# Nanobody mutants against an archaeal site-specific integrase

The target is a site-specific integrase from Archaea: MRAKYVRLLEDPDVRRWFDNLAAKSIVTATVYLRTLGLYCELNGTDPKAILKFAKTKAFRDGFTDFIRRMERDGKAGSYLARFKKVLHRWLSYNGVNVKLKVNIRGESDTPRIAGERVQTRRSLTES

Starting nanobody (VHH), numbered sequentially along the chain: QVQLVESGGGMVQPGGSLRLSCAASGFTFSGGALSWVRRAPGKGPEWVSTIALYTGIISYADSVKGRFTISRDNAKNTLYLQMNSLKPEDTALYYCARSLFVSDIDDIDHWGQGTQVTVSS

This is the structural model for those sequences.
Amino acid sequence: MRAKYVRLLEDPDVRRWFDNLAAKSIVTATVYLRTLGLYCELNGTDPKAILKFAKTKAFRDGFTDFIRRMERDGKAGSYLARFKKVLHRWLSYNGVNVKLKVNIRGESDTPRIAGERVQTRRSLTES
Amino acid sequence: QVQLVESGGGMVQPGGSLRLSCAASGFTFSGGALSWVRRAPGKGPEWVSTIALYTGIISYADSVKGRFTISRDNAKNTLYLQMNSLKPEDTALYYCARSLFVSDIDDIDHWGQGTQVTVSS
Repeated sequence: MRAKYVRLLEDPDVRRWFDNLAAKSIVTATVYLRTLGLYCELNGTDPKAILKFAKTKAFRDGFTDFIRRMERDGKAGSYLARFKKVLHRWLSYNGVNVKLKVNIRGESDTPRIAGERVQTRRSLTES
Repeated sequence: QVQLVESGGGMVQPGGSLRLSCAASGFTFSGGALSWVRRAPGKGPEWVSTIALYTGIISYADSVKGRFTISRDNAKNTLYLQMNSLKPEDTALYYCARSLFVSDIDDIDHWGQGTQVTVSS
């Protein structure tokens, strides 16, 4: 594996999470590991610290600030949404239920789907 | 090629102050982390402080909180460590180090040569 973030797999929890994803799709597992690793690199954190502080206001504010900075740097909304998705999967796999409520341009807009948009925004949860 | 060059070390009495500098070249301050790591005589490396280069998030070891301040000047590609209220136990060779992550000295991919800080009465 030539992944920049392969050393994250030295953490047994990361390895279990990765292996579980890889059992279904190695491509998905690789993308998720890279996304988790990049988040940690850019925010000066690690996968264990994410679990430890996920329920704090400081963590949620820090994630919002990170998304806003990347928006100012011109990153596309679909790219930014991947960070939110990957963090939720990492947290959920480890029994930590937190909802990151940051609105992402192009993610929070009405989705364009074949024929319709059926979801309602009022179903979003705060925690 | 990545280079890290420390300066600003010296001899100081307990209670004194020093400011260390780390001139960085061969990369931009757009990702990863820069750290100060110190090595006291006869001991292994001890992490001191880190700044995440993209977000600017800072962390400190408990032993230096409130006394040391990490900072940077992106225009000069320079990292600083302001050390106040110095104690004899702060005596060490201080390294600037680059890594992907904050929490693991084993993730350091580049070290400077170090600058000596000696605190003695």

All structures are predicted, and every binding outcome is computed from their interfaces rather than measured.

1. The CDR1 mutation Ala33→Asn gives higher predicted affinity than the starting design. Alanine makes no lasting contact with the target, whereas asparagine forms a hydrogen bond to the backbone of target Glu41. The gain probably comes from the amide reaching a polar partner that a methyl group cannot use. This mutant becomes the working design.

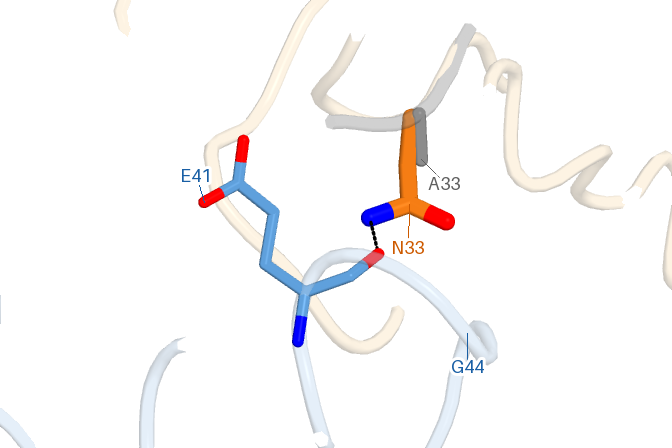
Ala33→Asn with target Glu41 and Gly44, showing the old side chain in gray, the new one in orange and target residues in blue. Here and below, any dashes link polar atoms that lie close in one sampled model; the discussion ignores those that don't recur across predictions.

2. With Tyr54→Glu in CDR2, predicted affinity decreases sharply. The tyrosine lies against target Leu42, Phe66, Arg69, Met70 and Asp73, and hydrogen-bonds to Asp73. The mutant cannot be placed reliably on the target, but glutamate would remove the ring from a largely hydrophobic patch and bring negative charge near Asp73. Tyr54 is retained.

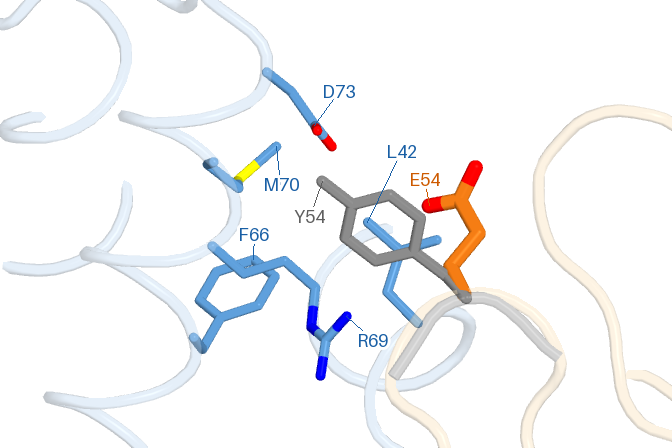
Tyr54→Glu overlaid on the working design's pose, with target Leu42, Phe66, Arg69, Met70 and Asp73.

3. Combining Ile57→Leu in CDR2 with Leu100→Asp in CDR3 makes computed binding go down steeply. In the working design, Ile57 rests against target Asn43, and Leu100 against target Lys4, Tyr5 and Glu41. One mutation shifts a side-chain branch and the other adds a charge, but the mutant has no dependable binding mode and their effects cannot be separated here. Neither is kept.

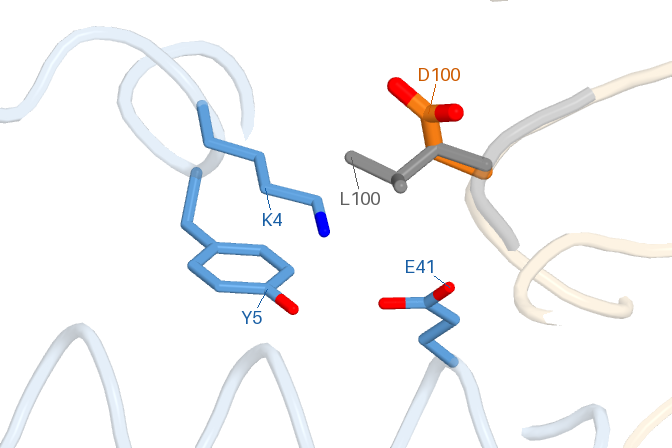
Leu100→Asp superimposed on the working design's pose, beside target Lys4, Tyr5 and Glu41.

4. Ser30→Asp in CDR1 and Asp104→Ser in CDR3 are together expected to enhance affinity. Asp30 grazes target Leu42, where serine has no stable contact, and position 104 loses a marginal contact with target Arg7. Elsewhere, the backbone of binder Tyr54 gains a hydrogen bond to target Arg69. These small shifts do not show which mutation helps, and both enter the working design.

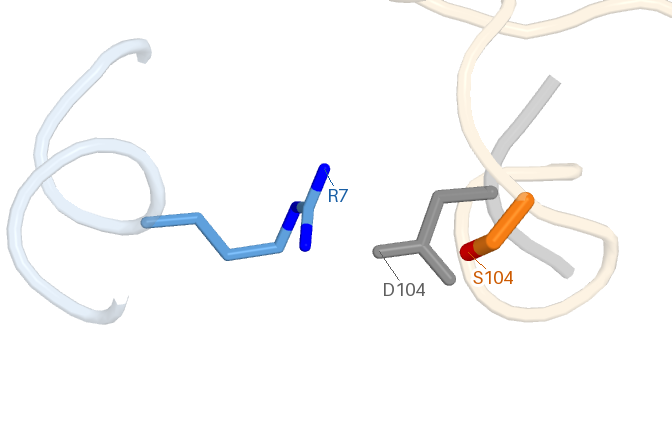
Asp104→Ser with target Arg7.

5. For Tyr54→Arg with Leu100→Tyr, predicted affinity is much lower, and the binder's placement is uncertain. Arginine would replace the ring beside target Leu42, Phe66 and Met70 with a positive charge close to target Arg69. Tyrosine would add bulk where leucine meets target Lys4, Tyr5 and Glu41. Either could be responsible, and the working design is unchanged.

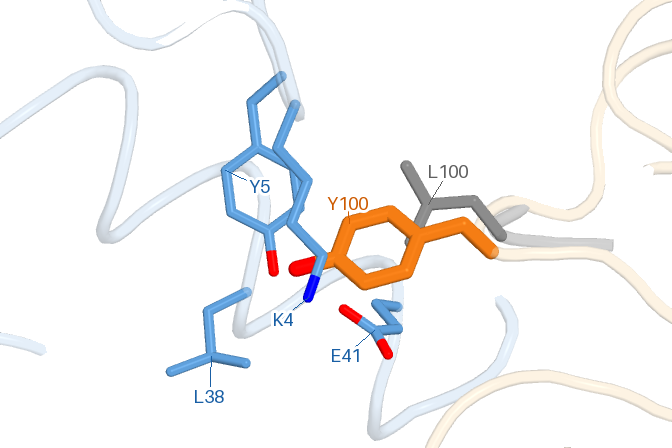
Leu100→Tyr laid onto the working design's pose, with target Lys4, Tyr5, Leu38 and Glu41.

6. Tyr54→Phe causes the modelled interface to deteriorate markedly. The ring still contacts target Leu42, Phe66, Arg69 and Met70, and the backbone hydrogen bond to Arg69 survives. The hydrogen bond to target Asp73 disappears with the hydroxyl, which suggests that this polar link is a major part of the tyrosine's contribution. The mutation is dropped.

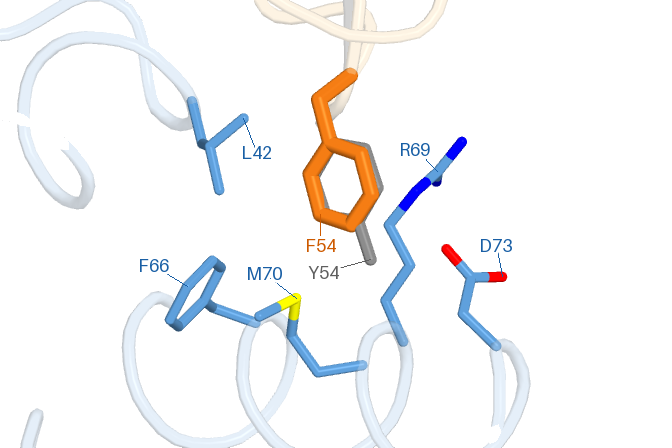
Tyr54→Phe among target Leu42, Phe66, Arg69, Met70 and Asp73.

7. The pair Gly31→Glu in CDR1 and Phe101→Arg in CDR3 is expected to reduce affinity greatly. Gly31 sits at the edge of target Glu41 and Leu42, while Phe101 covers target Tyr5, Leu8, Gly37, Cys40 and Glu41. No reliable complex emerges for the mutant. An acid near Glu41 and a charge against Tyr5 and Leu8 are both plausible liabilities, and neither mutation is carried forward.

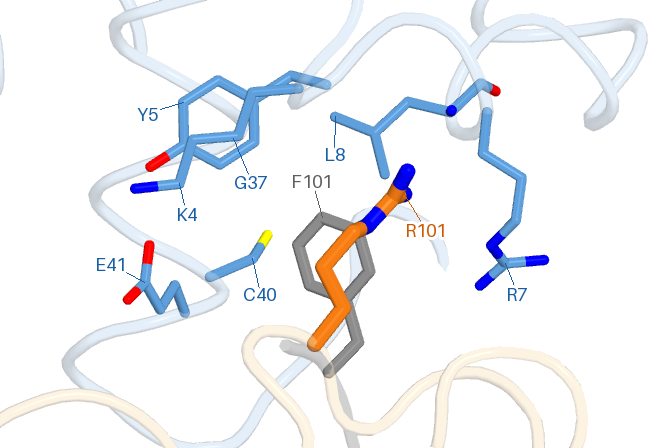
Phe101→Arg overlaid on the working design's pose, with target Lys4, Tyr5, Arg7, Leu8, Gly37, Cys40 and Glu41.

8. With Phe101→Leu, predicted affinity increases. Leucine keeps the contacts with target Tyr5 and Leu8 but gives up those with Gly37, Cys40 and Glu41, and the neighbouring binder Val102 now reaches target Thr45. A smaller hydrophobic side chain may let CDR3 settle more comfortably, even though it touches less of the target itself. Leu101 joins the working design.

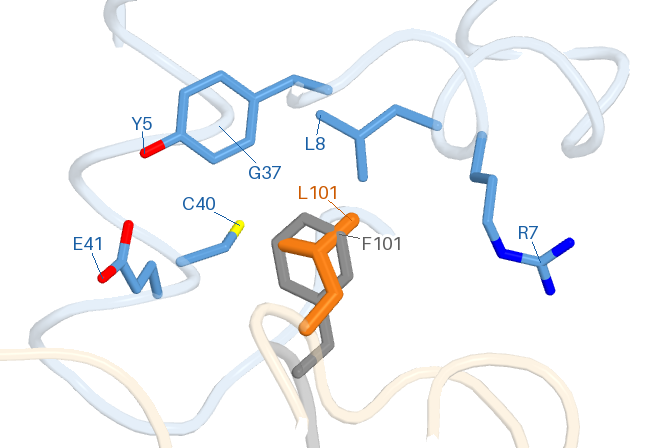
Phe101→Leu with target Tyr5, Arg7, Leu8, Gly37, Cys40 and Glu41.

9. Gly31→Val leaves predicted affinity far lower. Glycine lightly touches target Glu41 and Leu42, and valine retains only the faint Leu42 contact. The backbone of binder Gly32 also loses its hydrogen bond to Glu41, and binder Leu101 parts from target Tyr5. A branched side chain probably disturbs a loop shape or close approach that glycine permits. Gly31 stays.

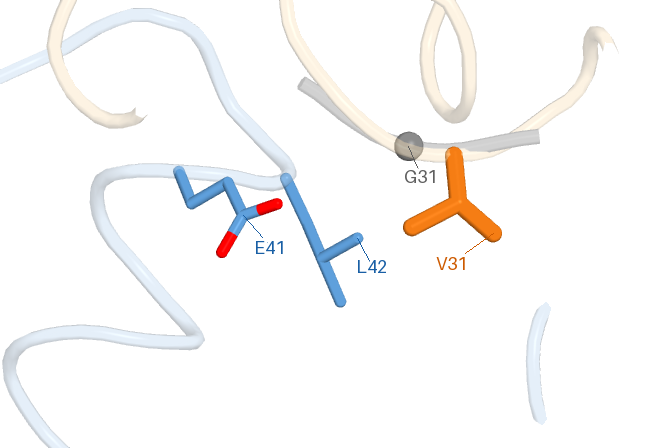
Gly31→Val beside target Glu41 and Leu42.

10. In the Tyr54→Thr mutant, computed binding goes down substantially, and the model gives no trustworthy orientation. Threonine has a hydroxyl, but is probably too short to present it to target Asp73 or to cover target Leu42, Phe66, Arg69 and Met70 as the ring does. The working design keeps tyrosine.

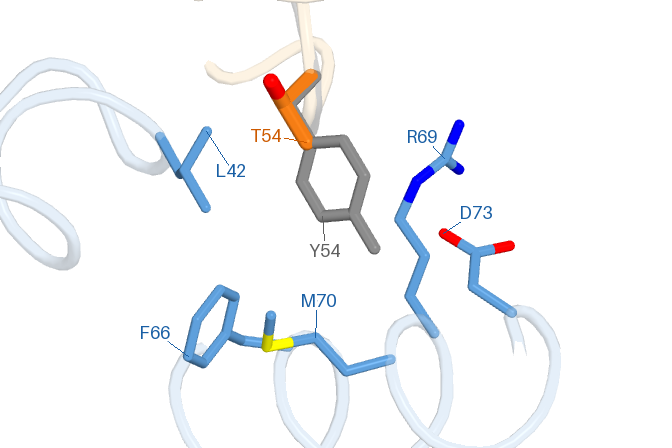
Tyr54→Thr superimposed on the working design's pose, with target Leu42, Phe66, Arg69, Met70 and Asp73.

11. The reversion Asn33→Ala is expected to reduce affinity. It removes the hydrogen bond to the backbone of target Glu41, and a new contact between binder Ser103 and target Asp46 apparently does not compensate. The result agrees with the first mutant and indicates that the amide remains useful after the intervening mutations. Asn33 is retained.

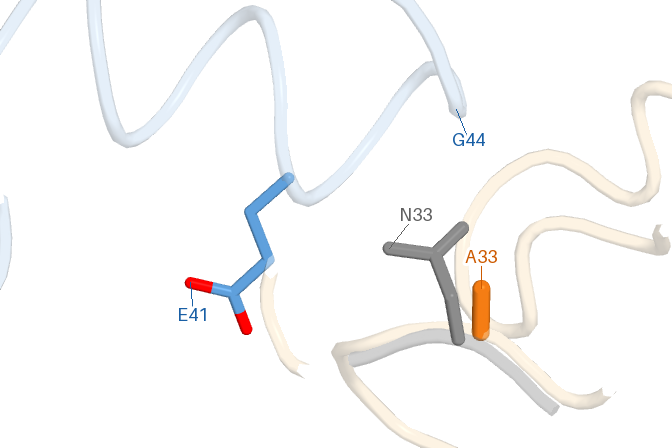
Asn33→Ala with target Glu41 and Gly44.

12. When Tyr54→Ile accompanies Leu100→Asp, predicted affinity decreases greatly, and the binding geometry is unresolved. Isoleucine is hydrophobic but offers neither a flat ring for the patch around target Phe66 nor a hydroxyl for target Asp73. Aspartate alters the contact with target Lys4, Tyr5 and Glu41. Given the single mutants at position 54, losing tyrosine could suffice, although this pair alone cannot establish that. Both mutations are discarded.

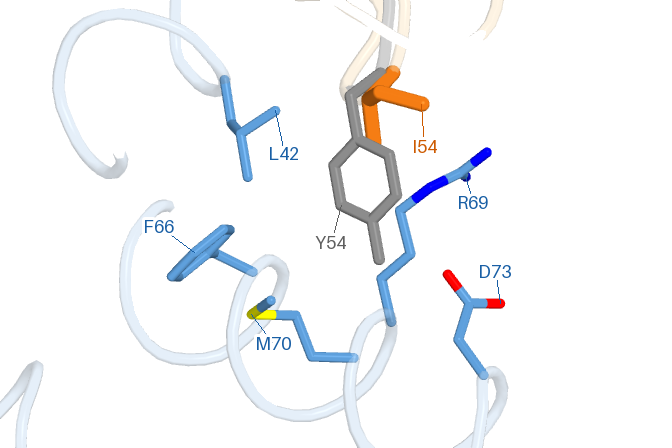
Tyr54→Ile laid onto the working design's pose, among target Leu42, Phe66, Arg69, Met70 and Asp73.

13. With Ile57→Gln and Leu100→Arg, the modelled interface deteriorates severely. Gln57 stays against target Asn43 and adds a hydrogen bond to it. Arg100 still touches target Lys4 and Glu41, but loses Tyr5 and places its positive charge close to that of Lys4. Repulsion may contribute, though a cost from replacing Ile57 cannot be excluded despite the new bond. The pair is not adopted.

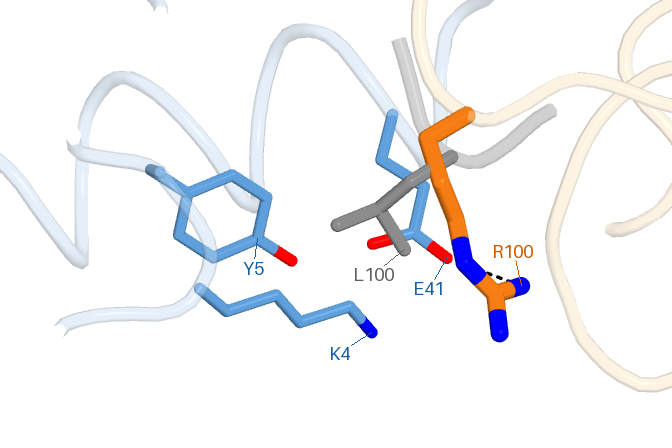
Leu100→Arg with target Lys4, Tyr5 and Glu41.

14. Gly32→Glu in CDR1 gives much lower predicted affinity. The glycine backbone hydrogen-bonds to target Glu41, whereas the mutant's contacts cannot be assigned with confidence. A side chain here may crowd that close approach, and an acidic one could also repel Glu41. Gly32 remains in the working design.

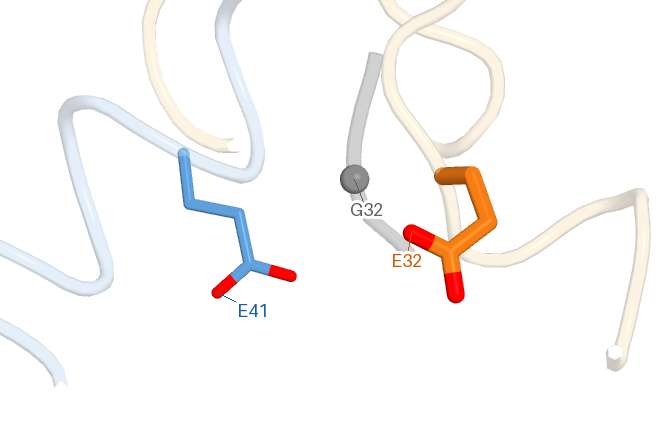
Gly32→Glu overlaid on the working design's pose, next to target Glu41.

15. Introducing Asn33→Asp together with Tyr54→Val makes computed binding go down sharply, with no well-defined complex. Aspartate lacks the amide donor that probably links Asn33 to the backbone of target Glu41, and it adds charge near that acidic residue. Valine cannot reproduce the tyrosine's reach across target Phe66 and Met70 or its bond to Asp73. Both mutations may contribute, and neither is kept.

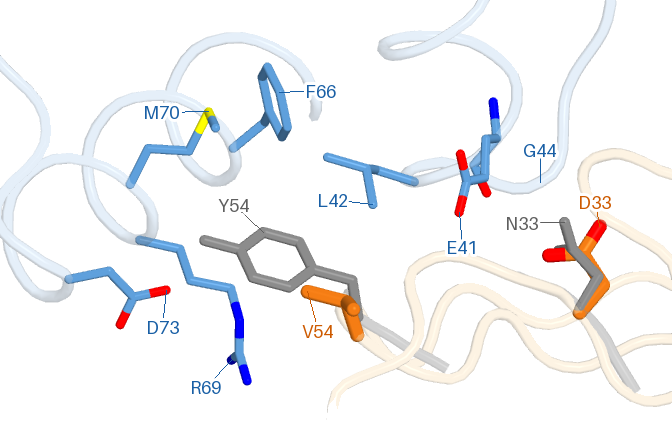
Tyr54→Val and Asn33→Asp superimposed on the working design's pose, with target Glu41, Leu42, Gly44, Phe66, Arg69, Met70 and Asp73.

16. Ala52→Val in CDR2 is expected to reduce affinity by a wide margin. Valine keeps alanine's contact with target Asn43 and adds Gly44, while binder Leu101 trades target Tyr5 for Cys40 and Glu41. The hydrogen bonds from binder Asn33 to target Glu41 and from the binder Tyr54 backbone to target Arg69 are lost. The extra bulk appears to displace neighbouring interactions, and Ala52 is retained.

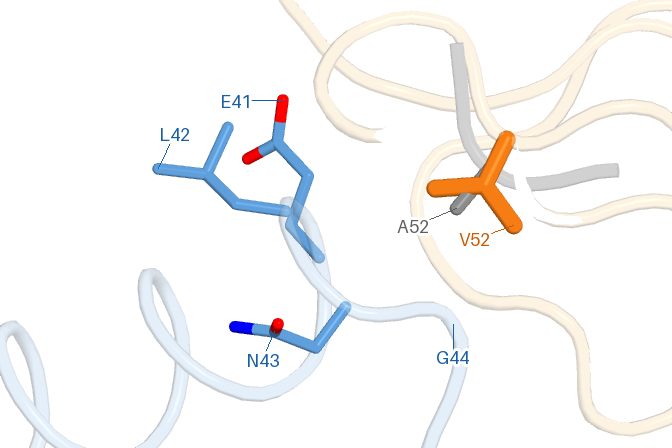
Ala52→Val with target Glu41, Leu42, Asn43 and Gly44.

17. Leu100→Asp alone leaves predicted affinity essentially unchanged. Aspartate maintains contact with target Lys4 and Glu41, loses Tyr5 and sits near the like charge of Glu41. Attraction to Lys4 might offset these costs, but the contacts do not establish this. The result points to Tyr54→Ile as the main liability in mutant 12. It also casts suspicion on Ile57→Leu, or the combination, in mutant 3, although that background differs. The working design keeps Leu100.

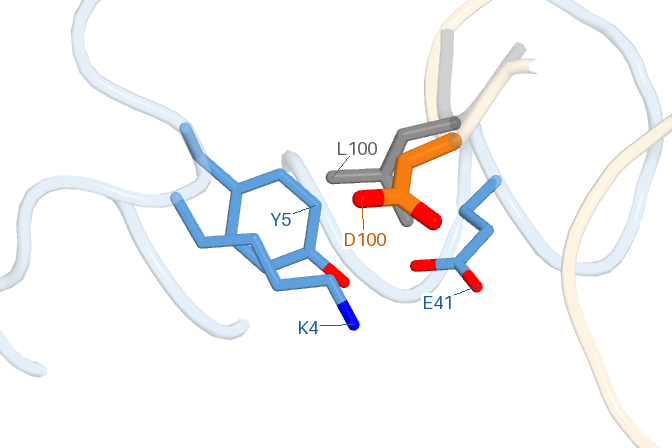
Leu100→Asp beside target Lys4, Tyr5 and Glu41.

18. For the CDR3 pair Leu101→Glu and Asp106→Asn, predicted affinity is far lower, and the binder has no clear position on the target. Glutamate would put a charge where leucine meets target Tyr5 and Leu8, while asparagine neutralizes a residue in only glancing contact with target Arg7. Loss of the hydrophobic contact seems the likelier cause, but neither mutation is tested alone. Neither is carried forward.

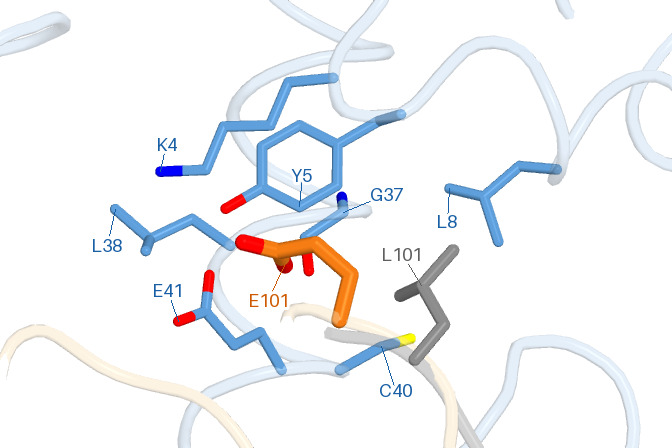
Leu101→Glu laid onto the working design's pose, with target Lys4, Tyr5, Leu8, Gly37, Leu38, Cys40 and Glu41.

The best design in the series is mutant 8, which carries Ser30→Asp, Ala33→Asn, Phe101→Leu and Asp104→Ser. Its predicted affinity is much higher than that of the starting design, and its interface is modelled with confidence.

Final sequence: QVQLVESGGGMVQPGGSLRLSCAASGFTFDGGNLSWVRRAPGKGPEWVSTIALYTGIISYADSVKGRFTISRDNAKNTLYLQMNSLKPEDTALYYCARSLLVSSIDDIDHWGQGTQVTVSS

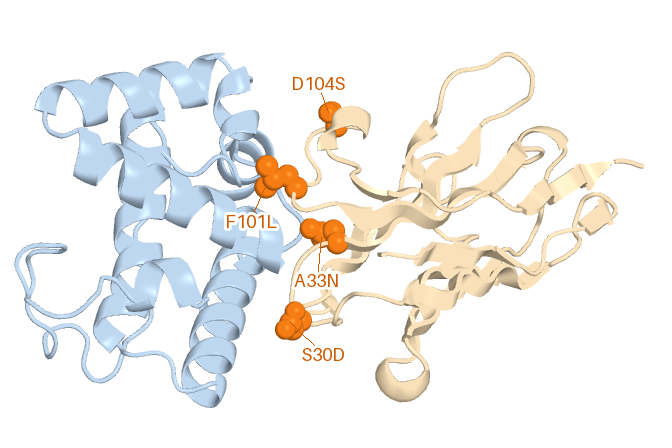
The final complex, with the target in pale blue, the binder in pale orange and side chains that differ from the start as orange spheres.

Against this target, the predictions most clearly favor tyrosine at binder position 54. Its ring covers target Leu42, Phe66, Arg69 and Met70 while its hydroxyl reaches Asp73, and even phenylalanine is a poor substitute. Along target residues 41 to 44, they favor small binder residues, namely glycine at 31 and 32 and alanine at 52, with asparagine at 33 to bond to the Glu41 backbone. Binder Thr55 bonds to the backbone of target Leu42 and, with Ile57, lies against target Asn43, although neither position is varied alone.

In CDR3, the predictions favor a compact hydrophobic residue at 101, with leucine preferred to phenylalanine against target Tyr5 and Leu8. Position 100 accepts either leucine or aspartate. In the final model, binder Val102 contacts target Gly44 and Thr45, and target Arg7 forms a hydrogen bond with binder Ser104 and a salt bridge with binder Asp107, though the separate value of these contacts is untested. The predictions argue against replacing Tyr54, removing the Asn33 amide or enlarging positions 31, 32 and 52. A charge at 101 and arginine at 100 also look unfavorable, on the weaker evidence of double mutants.